Client: The target is a bacterial STAS domain-containing protein: MENKNFTLNFKTSGTVTIVEFSGYLAAGVTERLVPEVESRLVQGCRNFLFDFRGVTMLESAAVAGILSTTEKIVDERQGYLAFCNLNDVSQRVLEMVGVFLYAGCFDTAEEAIAEMTD

The starting antibody Fv is: VH: EVQLVESGGGLVQPGGSLRLSCATSGFDFKYFWMSWVRQAPGKGLVWIGEVDPKNGKTNYTPSLKDQFTISRDNAKNTLYLQMNSLRAEDTAVYYCTRQKRFPGRGFAVALVYWGQGTLVTVSS VL: DIQMTQSPSSLSASVGDRVTITCRASQDISKYLNWYQQKPGKAPKLLIYYASSLYSGVPSRFSGSGSGTDFTFTISSLQPEDIATYYCQQTYSTPWTFGQGTKLEIK

Predicted starting complex, target first:
């Protein structure tokens, strides 16, 4: 069964660039996420929020893209990254691979935006 | 401007009770963890506890939890400390603090915003 | 509870000196350690968070290092306005705990 559809929606709240993830996150995520985030980094965006509210599944290939993007934002461009609305499985997977050594984690987008624009 | 203003301190007899308030402004109170910290005259800082902005869950320094209750009223942007069965060793300046989380640093948190403190003196 | 032990308890140094204060945790706290400055009669101010990250507006003569159980706070060239008591604090696990403080004086 090929049920690996996902979307990424980019929007802005103040100085925060929000990436809304939805659906089944699989290998194709990297090919969309990396160039779109790089474009915003080139434009000078430095505060990113990855909103997982709509995510139903997170495969290891998608995790690899998220790690690569974390490195670009935090290490290469000296930016900030946070996650919100993670379900328990997604949170444990991202924690296990060490994402939260570099990125923040909030319950909701509203909480994250309040802290990041403080 | 973030402002934290403690009130309710004063002289109280041993065994008495006192309720401290912390009025807040300049930020969206309902999204931020709050803490109480005390400092006895000439002594170090002691973290009393904290309260979760979302569900009001509290964490305390264990030796203090039977004596102190932290609560918040998000509608009034106010943090409270209820103090019971007070003793001389509870004499201190009591500070209201707001935590700040650092999104580019994992789960890093610090006590960045502090009130001026309110003095509680427990003496007969 | 995680115990935080600072050394020394007090320190006297001259303007321009390099000052070092250490903080030891009773267990591994990764990098979840903050440094605060408190001047007499005032609330503490955050200087360093996450062991080594300089808080906004803090002069660059202040620095921190360490991970695990052993942490160091350094003032590279002591200034007269640095007279204060300095505290470390862990935020690895509740209860958050402070070291006992280091009182810094100018000779």
């Amino acid at each position: 069964m090929e049920n690996k559809n996902f979307t990424l929606n980019f929007k802005t709240s103040g100085t925060v660039t929000i990436v809304e993830f939805s659906g089944y996150l699989a290998a194709g995520v990297t090919e969309r996420l990396v160039p779109e985030v790089e474009s915003r980094l080139v434009q000078g965006c430095r505060n990113f929020l990855f909103d997982f509210r709509g995510v139903t599944m997170l495969e290891s290939a998608a995790v690899a893209g998220i790690l690569s993007t974390t490195e670009k934002i935090v290490d290469e461009r000296q930016g900030y990254l946070a996650f919100c609305n993670l379900n328990d499985v997604s949170q444990r997977v991202l924690e296990m691979v060490g994402v939260f050594l570099y990125a923040g984690c909030f319950d909701t987008a509203e909480e994250a935006i309040a802290e990041m624009t403080d | 401007e973030v402002q934290l203003v403690e009130s309710g301190g004063g002289l109280v007899q041993p065994g008495g009770s006192l309720r401290l308030s912390c009025a807040t402004s300049g930020f969206d109170f309902k999204y931020f963890w709050m803490s109480w910290v005390r400092q006895a005259p000439g002594k170090g800082l002691v973290w009393i506890g904290e309260v979760d902005p979302k569900n009001g869950k509290t964490n305390y320094t264990p030796s203090l939890k039977d004596q102190f209750t932290i609560s918040r009223d998000n509608a009034k942007n106010t943090l409270y400390l209820q103090m019971n069965s007070l003793r001389a060793e509870d004499t201190a300046v009591y500070y209201c603090t707001r935590q700040k989380r650092f999104p580019g640093r994992g789960f890093a948190v610090a006590l960045v915003y502090w009130g001026q403190g309110t003095l509680v003196t427990v003496s007969s | 509870d995680i115990q935080m032990t600072q050394s020394p308890s007090s320190l006297s140094a001259s303007v321009g000196d390099r000052v070092t204060i250490t903080c030891r945790a009773s267990q591994d706290i990764s990098k979840y350690l903050n440094w605060y400055q408190q001047k007499p009669g005032k609330a503490p101010k955050l200087l360093i968070y996450y062991a080594s990250s300089l808080y906004s507006g803090v002069p660059s003569r202040f620095s921190g290092s360490g991970s695990g159980t052993d942490f160091t706070f350094t003032i590279s060239s002591l200034q007269p306005e640095d007279i204060a008591t300095y505290y470390c604090q862990q935020t690895y696990s509740t209860p958050w705990t402070f070291g006992q403080g280091t009182k810094l004086e100018i000779k």

Consultant: All structures and binding outcomes here are computed predictions, not experimental measurements.

Client: Numbering sequentially along each chain, how does the first trial, heavy-chain F32D, affect affinity?

Consultant: Predicted affinity falls sharply. In CDR-H1, F32 rests against target A114, E115 and D118, whereas the variant cannot be reliably placed on the target. Aspartate probably both removes packing surface and repels these acidic neighbours.

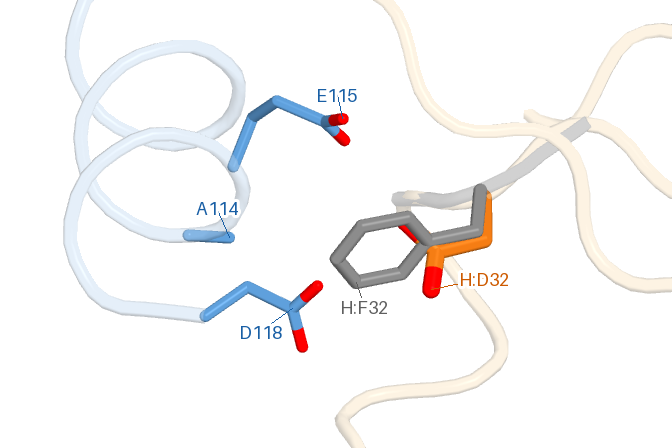
Heavy-chain F32D is overlaid on the earlier pose near target A114, E115 and D118, with the old side chain gray, the new one orange and target residues blue. These views use one predicted model apiece and draw its polar contacts as dashes; the description keeps to bonds found in a majority of the models.

Client: Is heavy-chain K100R a better binder, a worse one, or equivalent?

Consultant: A worse binder, by prediction. K100 in CDR-H3 forms a salt bridge with target D118, while arginine only grazes E115 and D118. The charge is unchanged, so side-chain geometry seems to matter.

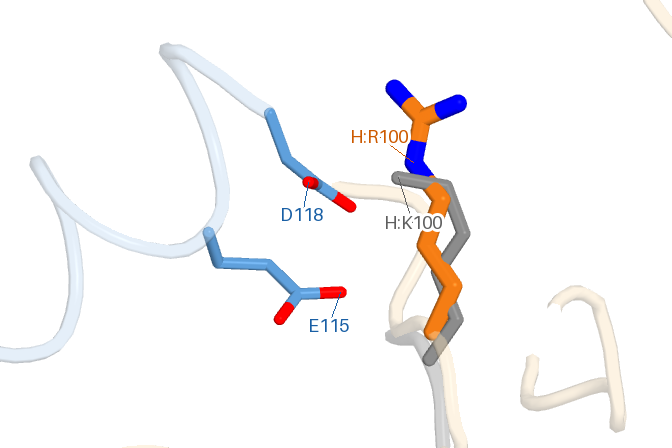
Heavy-chain K100R is shown with target E115 and D118.

Client: Does heavy-chain G104K bind worse than the baseline?

Consultant: No, it is predicted to bind better, and becomes the baseline. This CDR-H3 glycine hardly reaches target Y80 and Y102, but lysine lies against V74 and Y80, plausibly using its long hydrocarbon stem. Elsewhere, heavy-chain K100 gains a hydrogen bond to the target's D118 backbone, heavy-chain P103 meets target A82, and heavy-chain R105 pairs with target D75.

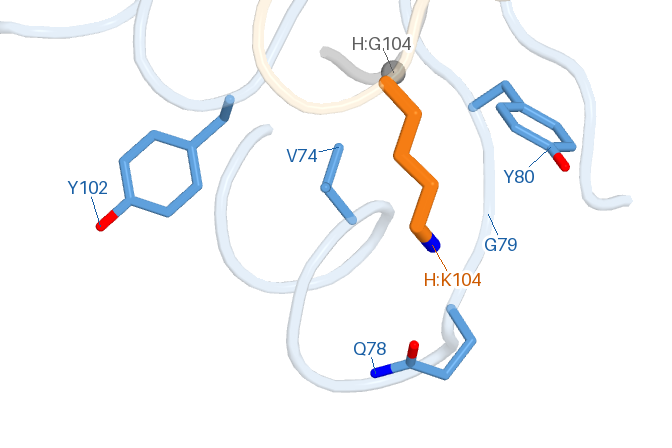
Heavy-chain G104K is shown with target V74, Q78, G79, Y80 and Y102.

Client: What does heavy-chain R101E do to affinity?

Consultant: Computed affinity drops steeply. R101 in CDR-H3 leans on target F106 and E115, forms salt bridges with E111 and E115, and makes a backbone hydrogen bond to E115. With glutamate, no dependable binding arrangement emerges, probably because attraction to this acidic helix becomes repulsion.

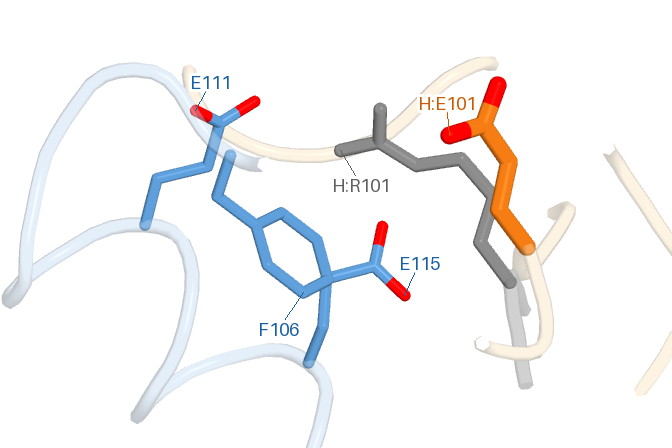
Heavy-chain R101E is overlaid on the earlier pose near target F106, E111 and E115.

Client: Is heavy-chain Y31R better, worse or equivalent?

Consultant: It is predicted to be much worse. Y31 in CDR-H1 covers target E110, E111 and A114. Arginine keeps E110 and A114 but forms no salt bridge. Heavy-chain P103 also loses target A82, and heavy-chain F107 loses target G104 and F106. Even beside glutamates, a flat ring apparently serves better here than a positive charge.

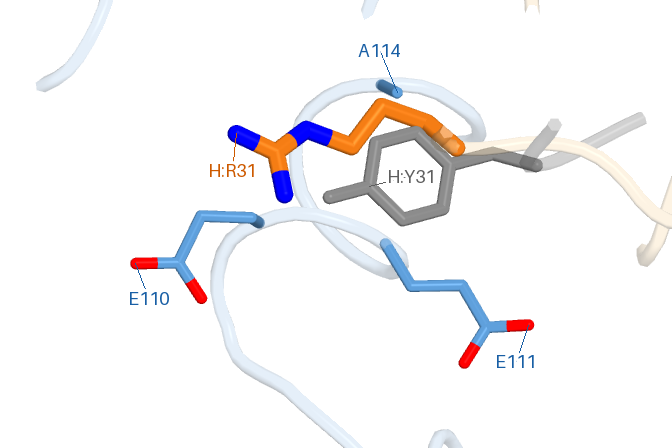
Heavy-chain Y31R is shown with target E110, E111 and A114.

Client: Is light-chain Y49K worse than the baseline?

Consultant: Yes, its predicted binding is far worse. This framework tyrosine hydrogen-bonds to target Y80, and with lysine the complex has no trustworthy placement. A flexible, charged chain may be unable to replace a hydroxyl held on a rigid ring.

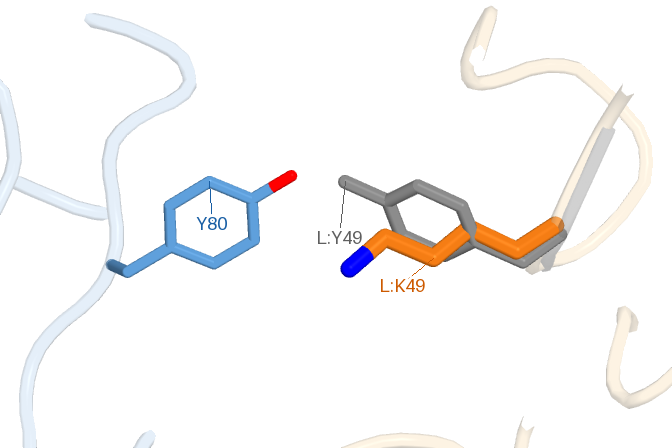
Light-chain Y49K is overlaid on the earlier pose near target Y80.

Client: How does affinity respond to heavy-chain R105Y?

Consultant: Predicted affinity increases, so this substitution joins G104K in the baseline. R105 in CDR-H3 has a salt bridge with target D75 and a backbone-to-backbone hydrogen bond with Y102. Tyrosine keeps the backbone bond and trades the bridge for contact with V74, while heavy-chain P103 loses target A82. Covering nonpolar surface may be worth more here than the ion pair.

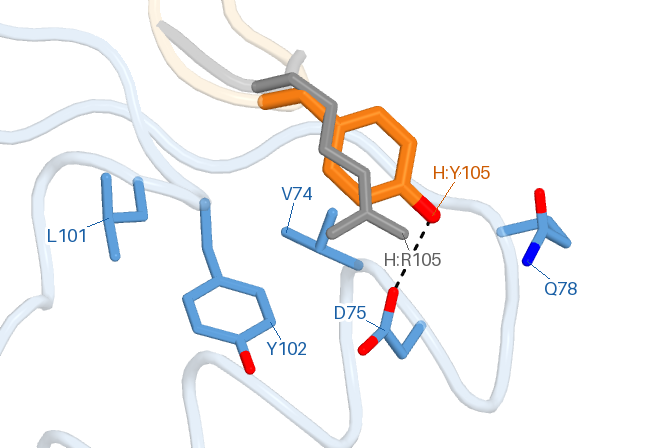
Heavy-chain R105Y is shown with target V74, D75, Q78, L101 and Y102.

Client: Where does heavy-chain R101H fall: better, worse or equivalent?

Consultant: Far worse, according to the prediction. Histidine retains arginine's packing with target F106 and E115 and the backbone hydrogen bond, but loses the salt bridges to E111 and E115. It is shorter and mostly neutral, which suggests that packing without charge is insufficient here.

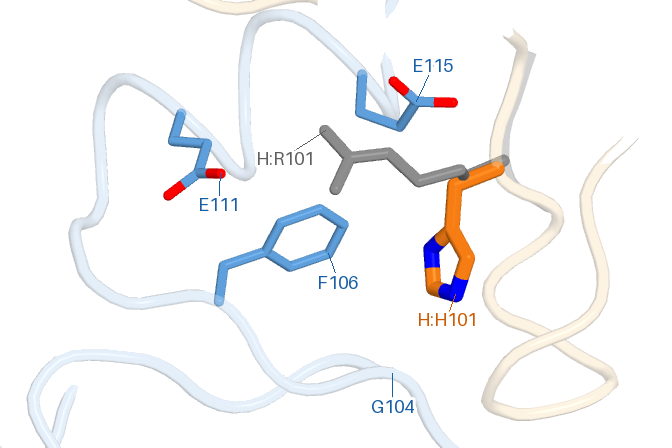
Heavy-chain R101H is shown with target G104, F106, E111 and E115.

Client: Does heavy-chain P103S bind less well than the baseline?

Consultant: Yes, it is expected to bind much less well. In this baseline, the CDR-H3 proline nestles against target Y80 and M116, and its backbone hydrogen-bonds to that of L81. Serine contacts only F106. Proline probably supplies both a nonpolar surface and a constraint on the loop's shape.

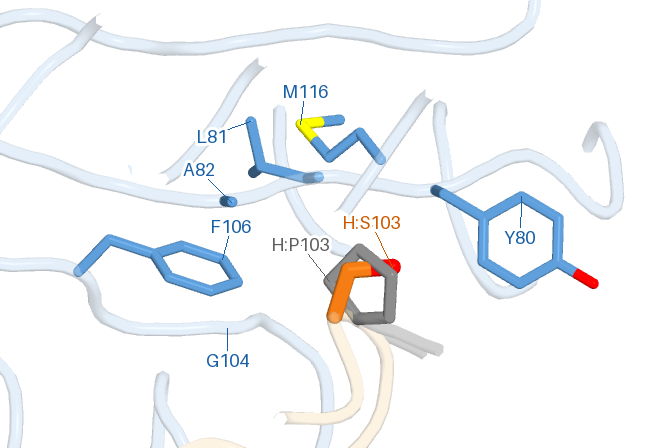
Heavy-chain P103S is shown with target Y80, L81, A82, G104, F106 and M116.

Client: What is the effect of heavy-chain G106V on affinity?

Consultant: Modelled affinity decreases greatly. This CDR-H3 glycine skims the target from F100 through G104, while valine presses against F100 alone. A branched side chain may keep the loop from lying close along that stretch.

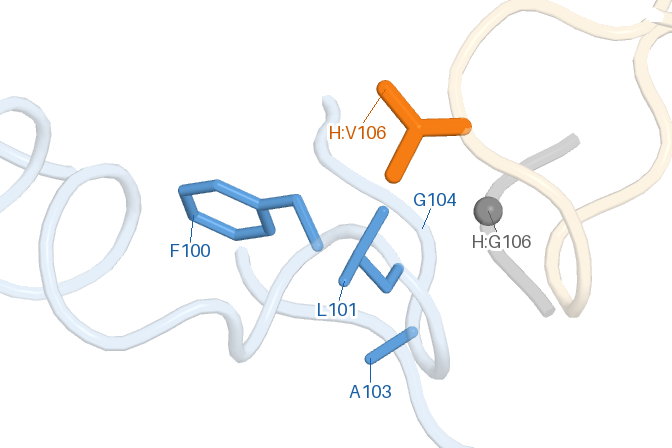
Heavy-chain G106V is shown with target F100, L101, A103 and G104.

Client: Does heavy-chain Y105L make a better, worse or equivalent binder?

Consultant: A much worse one, as modelled. Tyrosine touches target V74 and bonds to the Y102 backbone, but leucine holds no lasting contact. Heavy-chain P103 gains a backbone bond with target G104 and loses M116. Since arginine and tyrosine both engage the target, reach or a flat end group may matter more than hydrophobicity alone.

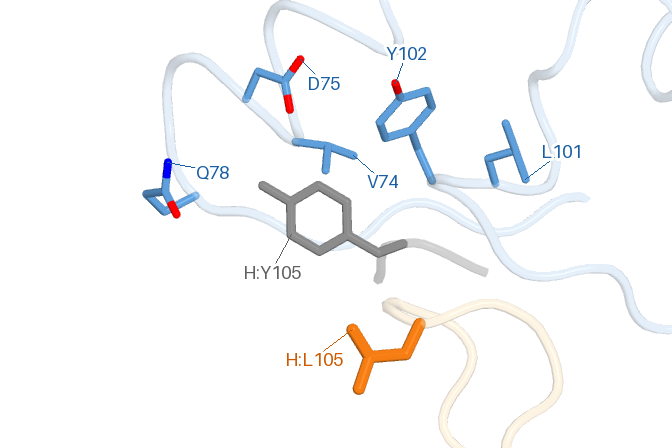
Heavy-chain Y105L is shown with target V74, D75, Q78, L101 and Y102.

Client: Is heavy-chain K104Y worse than the baseline?

Consultant: Yes, predicted binding is far weaker. Lysine now lies along target Q78 and Y80 and hydrogen-bonds to Q78. Tyrosine merely brushes L101, and heavy-chain P103 loses target M116. Lysine's advantage over glycine therefore seems to come from a slender chain with a charged tip, rather than bulk.

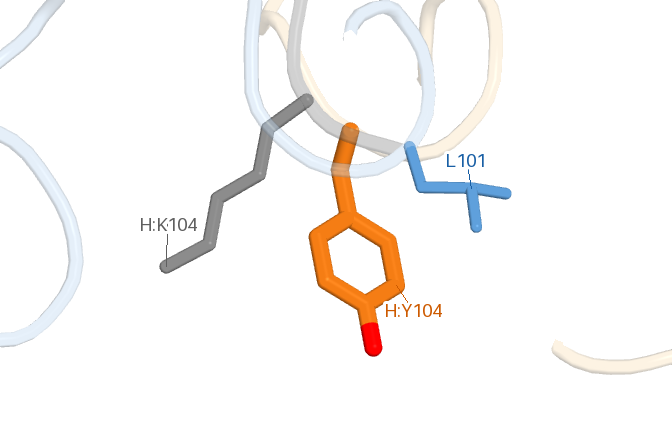
Heavy-chain K104Y is shown near target L101, with the old binder overlaid on the new pose.

Client: How does light-chain Y49V affect affinity?

Consultant: Predicted affinity falls substantially. Valine cannot make tyrosine's hydrogen bond to target Y80, and the variant's position on the target is uncertain. As with lysine, the loss could reflect the missing hydroxyl, the missing ring, or both.

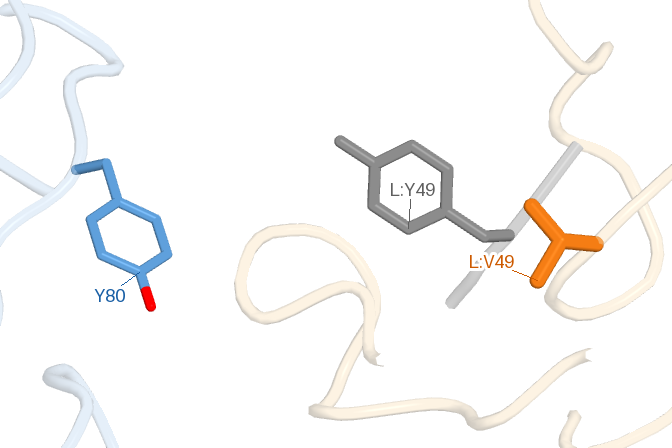
Light-chain Y49V is shown with target Y80.

Client: Is heavy-chain G106T better, worse or equivalent?

Consultant: It is computed to be far worse. Glycine's light contact along target F100 through G104 shrinks to a faint touch at F100 and L101. Threonine is branched like valine but more polar, so their shared outcome points to crowding or restricted backbone angles.

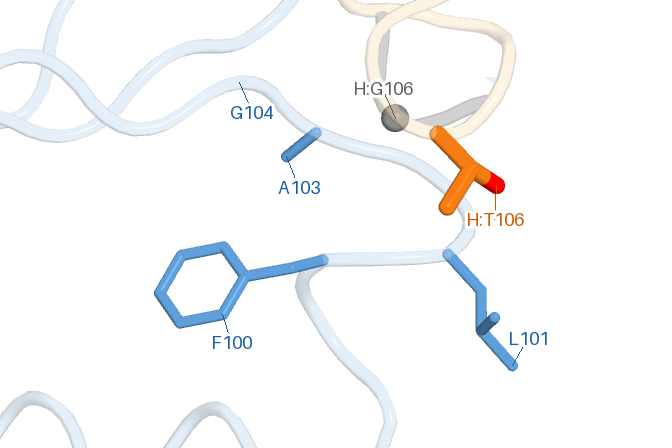
Heavy-chain G106T is shown with target F100, L101, A103 and G104.

Client: Does heavy-chain F107G bind worse than the baseline?

Consultant: Yes, much worse in the prediction. This CDR-H3 phenylalanine lies across the target strand at G104, C105 and F106. Glycine makes no persistent contact, and heavy-chain P103 loses target M116. The ring probably helps seat the whole loop.

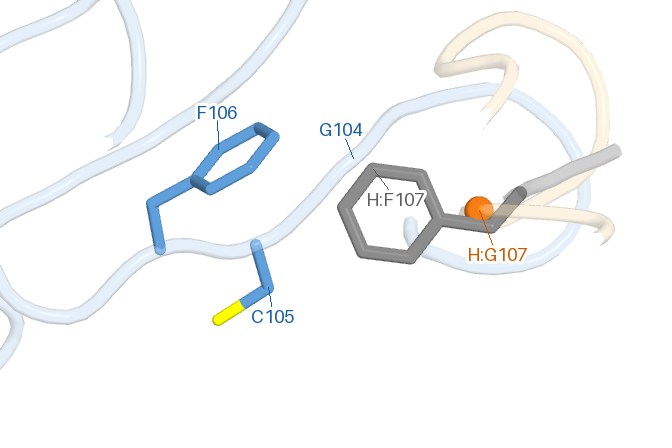
Heavy-chain F107G is shown with target G104, C105 and F106.

Client: What happens to affinity with heavy-chain R101K?

Consultant: Predicted affinity increases, and the substitution is kept. Lysine preserves arginine's packing with target F106 and E115, the backbone bond to E115 and the E111 salt bridge, but not the E115 bridge. Heavy-chain F32 gains contact with target D118, while heavy-chain Y31 and K54 lose their contact and salt bridge, respectively, with target E111. Retaining positive charge plausibly separates lysine from glutamate and histidine, but the contacts do not explain its advantage over arginine.

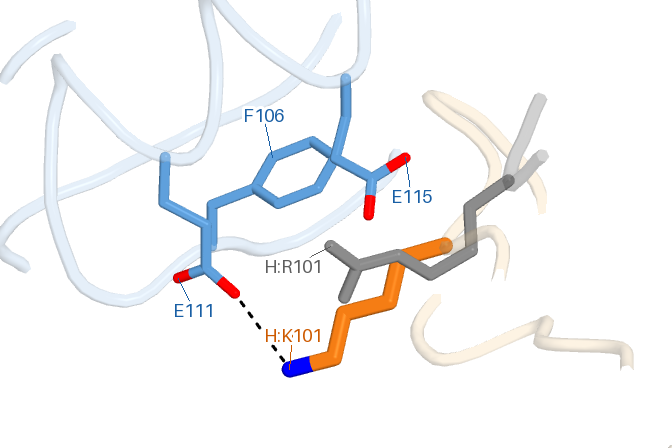
Heavy-chain R101K is shown with target F106, E111 and E115.

Client: Which design is best overall?

Consultant: The one combining heavy-chain R101K, G104K and R105Y. It is predicted to bind far better than the starting design, with a confidently modelled interface.

Its sequence is: VH: EVQLVESGGGLVQPGGSLRLSCATSGFDFKYFWMSWVRQAPGKGLVWIGEVDPKNGKTNYTPSLKDQFTISRDNAKNTLYLQMNSLRAEDTAVYYCTRQKKFPKYGFAVALVYWGQGTLVTVSS VL: DIQMTQSPSSLSASVGDRVTITCRASQDISKYLNWYQQKPGKAPKLLIYYASSLYSGVPSRFSGSGSGTDFTFTISSLQPEDIATYYCQQTYSTPWTFGQGTKLEIK

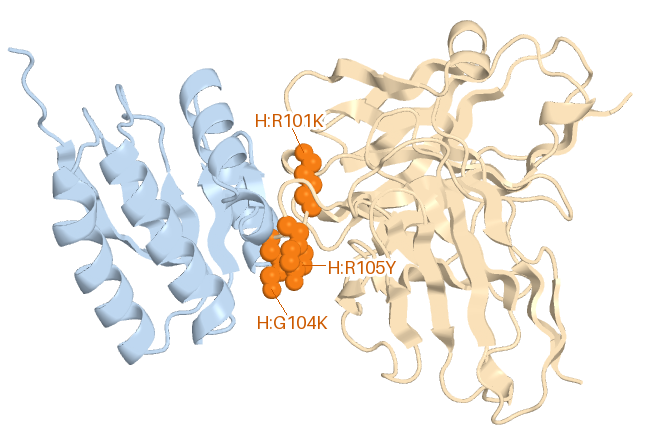
The final complex shows the target in pale blue, the binder in pale orange and the side chains changed from the start as orange spheres.

Client: What does this target want from a binder?

Consultant: The predictions favor positive charge facing its acidic residues. Heavy-chain K101 pairs with target E111, and heavy-chain K100 with E115 and D118, with lysine preferred to arginine at both positions. Heavy-chain K54 and R98 pair with target D107 and D118, though neither is varied here. Along the same acidic helix, the aromatic rings of heavy-chain Y31 and F32 are favored over the charged replacements tried.

Against the target's strands and neighbouring surface, the predictions favor a close-fitting CDR-H3. Heavy-chain P103 meets target Y80, F106 and M116, slender heavy-chain K104 lies against target Y80, and the ring of heavy-chain F107 covers target C105. Heavy-chain Y105 and G106 contribute backbone hydrogen bonds in the final model, the glycine to target F100, A103 and C105. Light-chain Y49 also appears worth keeping, although its bond to target Y80 is not evident in that model.

The predictions disfavor an acid at heavy-chain 32 or 101, histidine at 101, serine at 103, a bulky ring at 104, leucine at 105, branched side chains at 106 and removal of the ring at 107.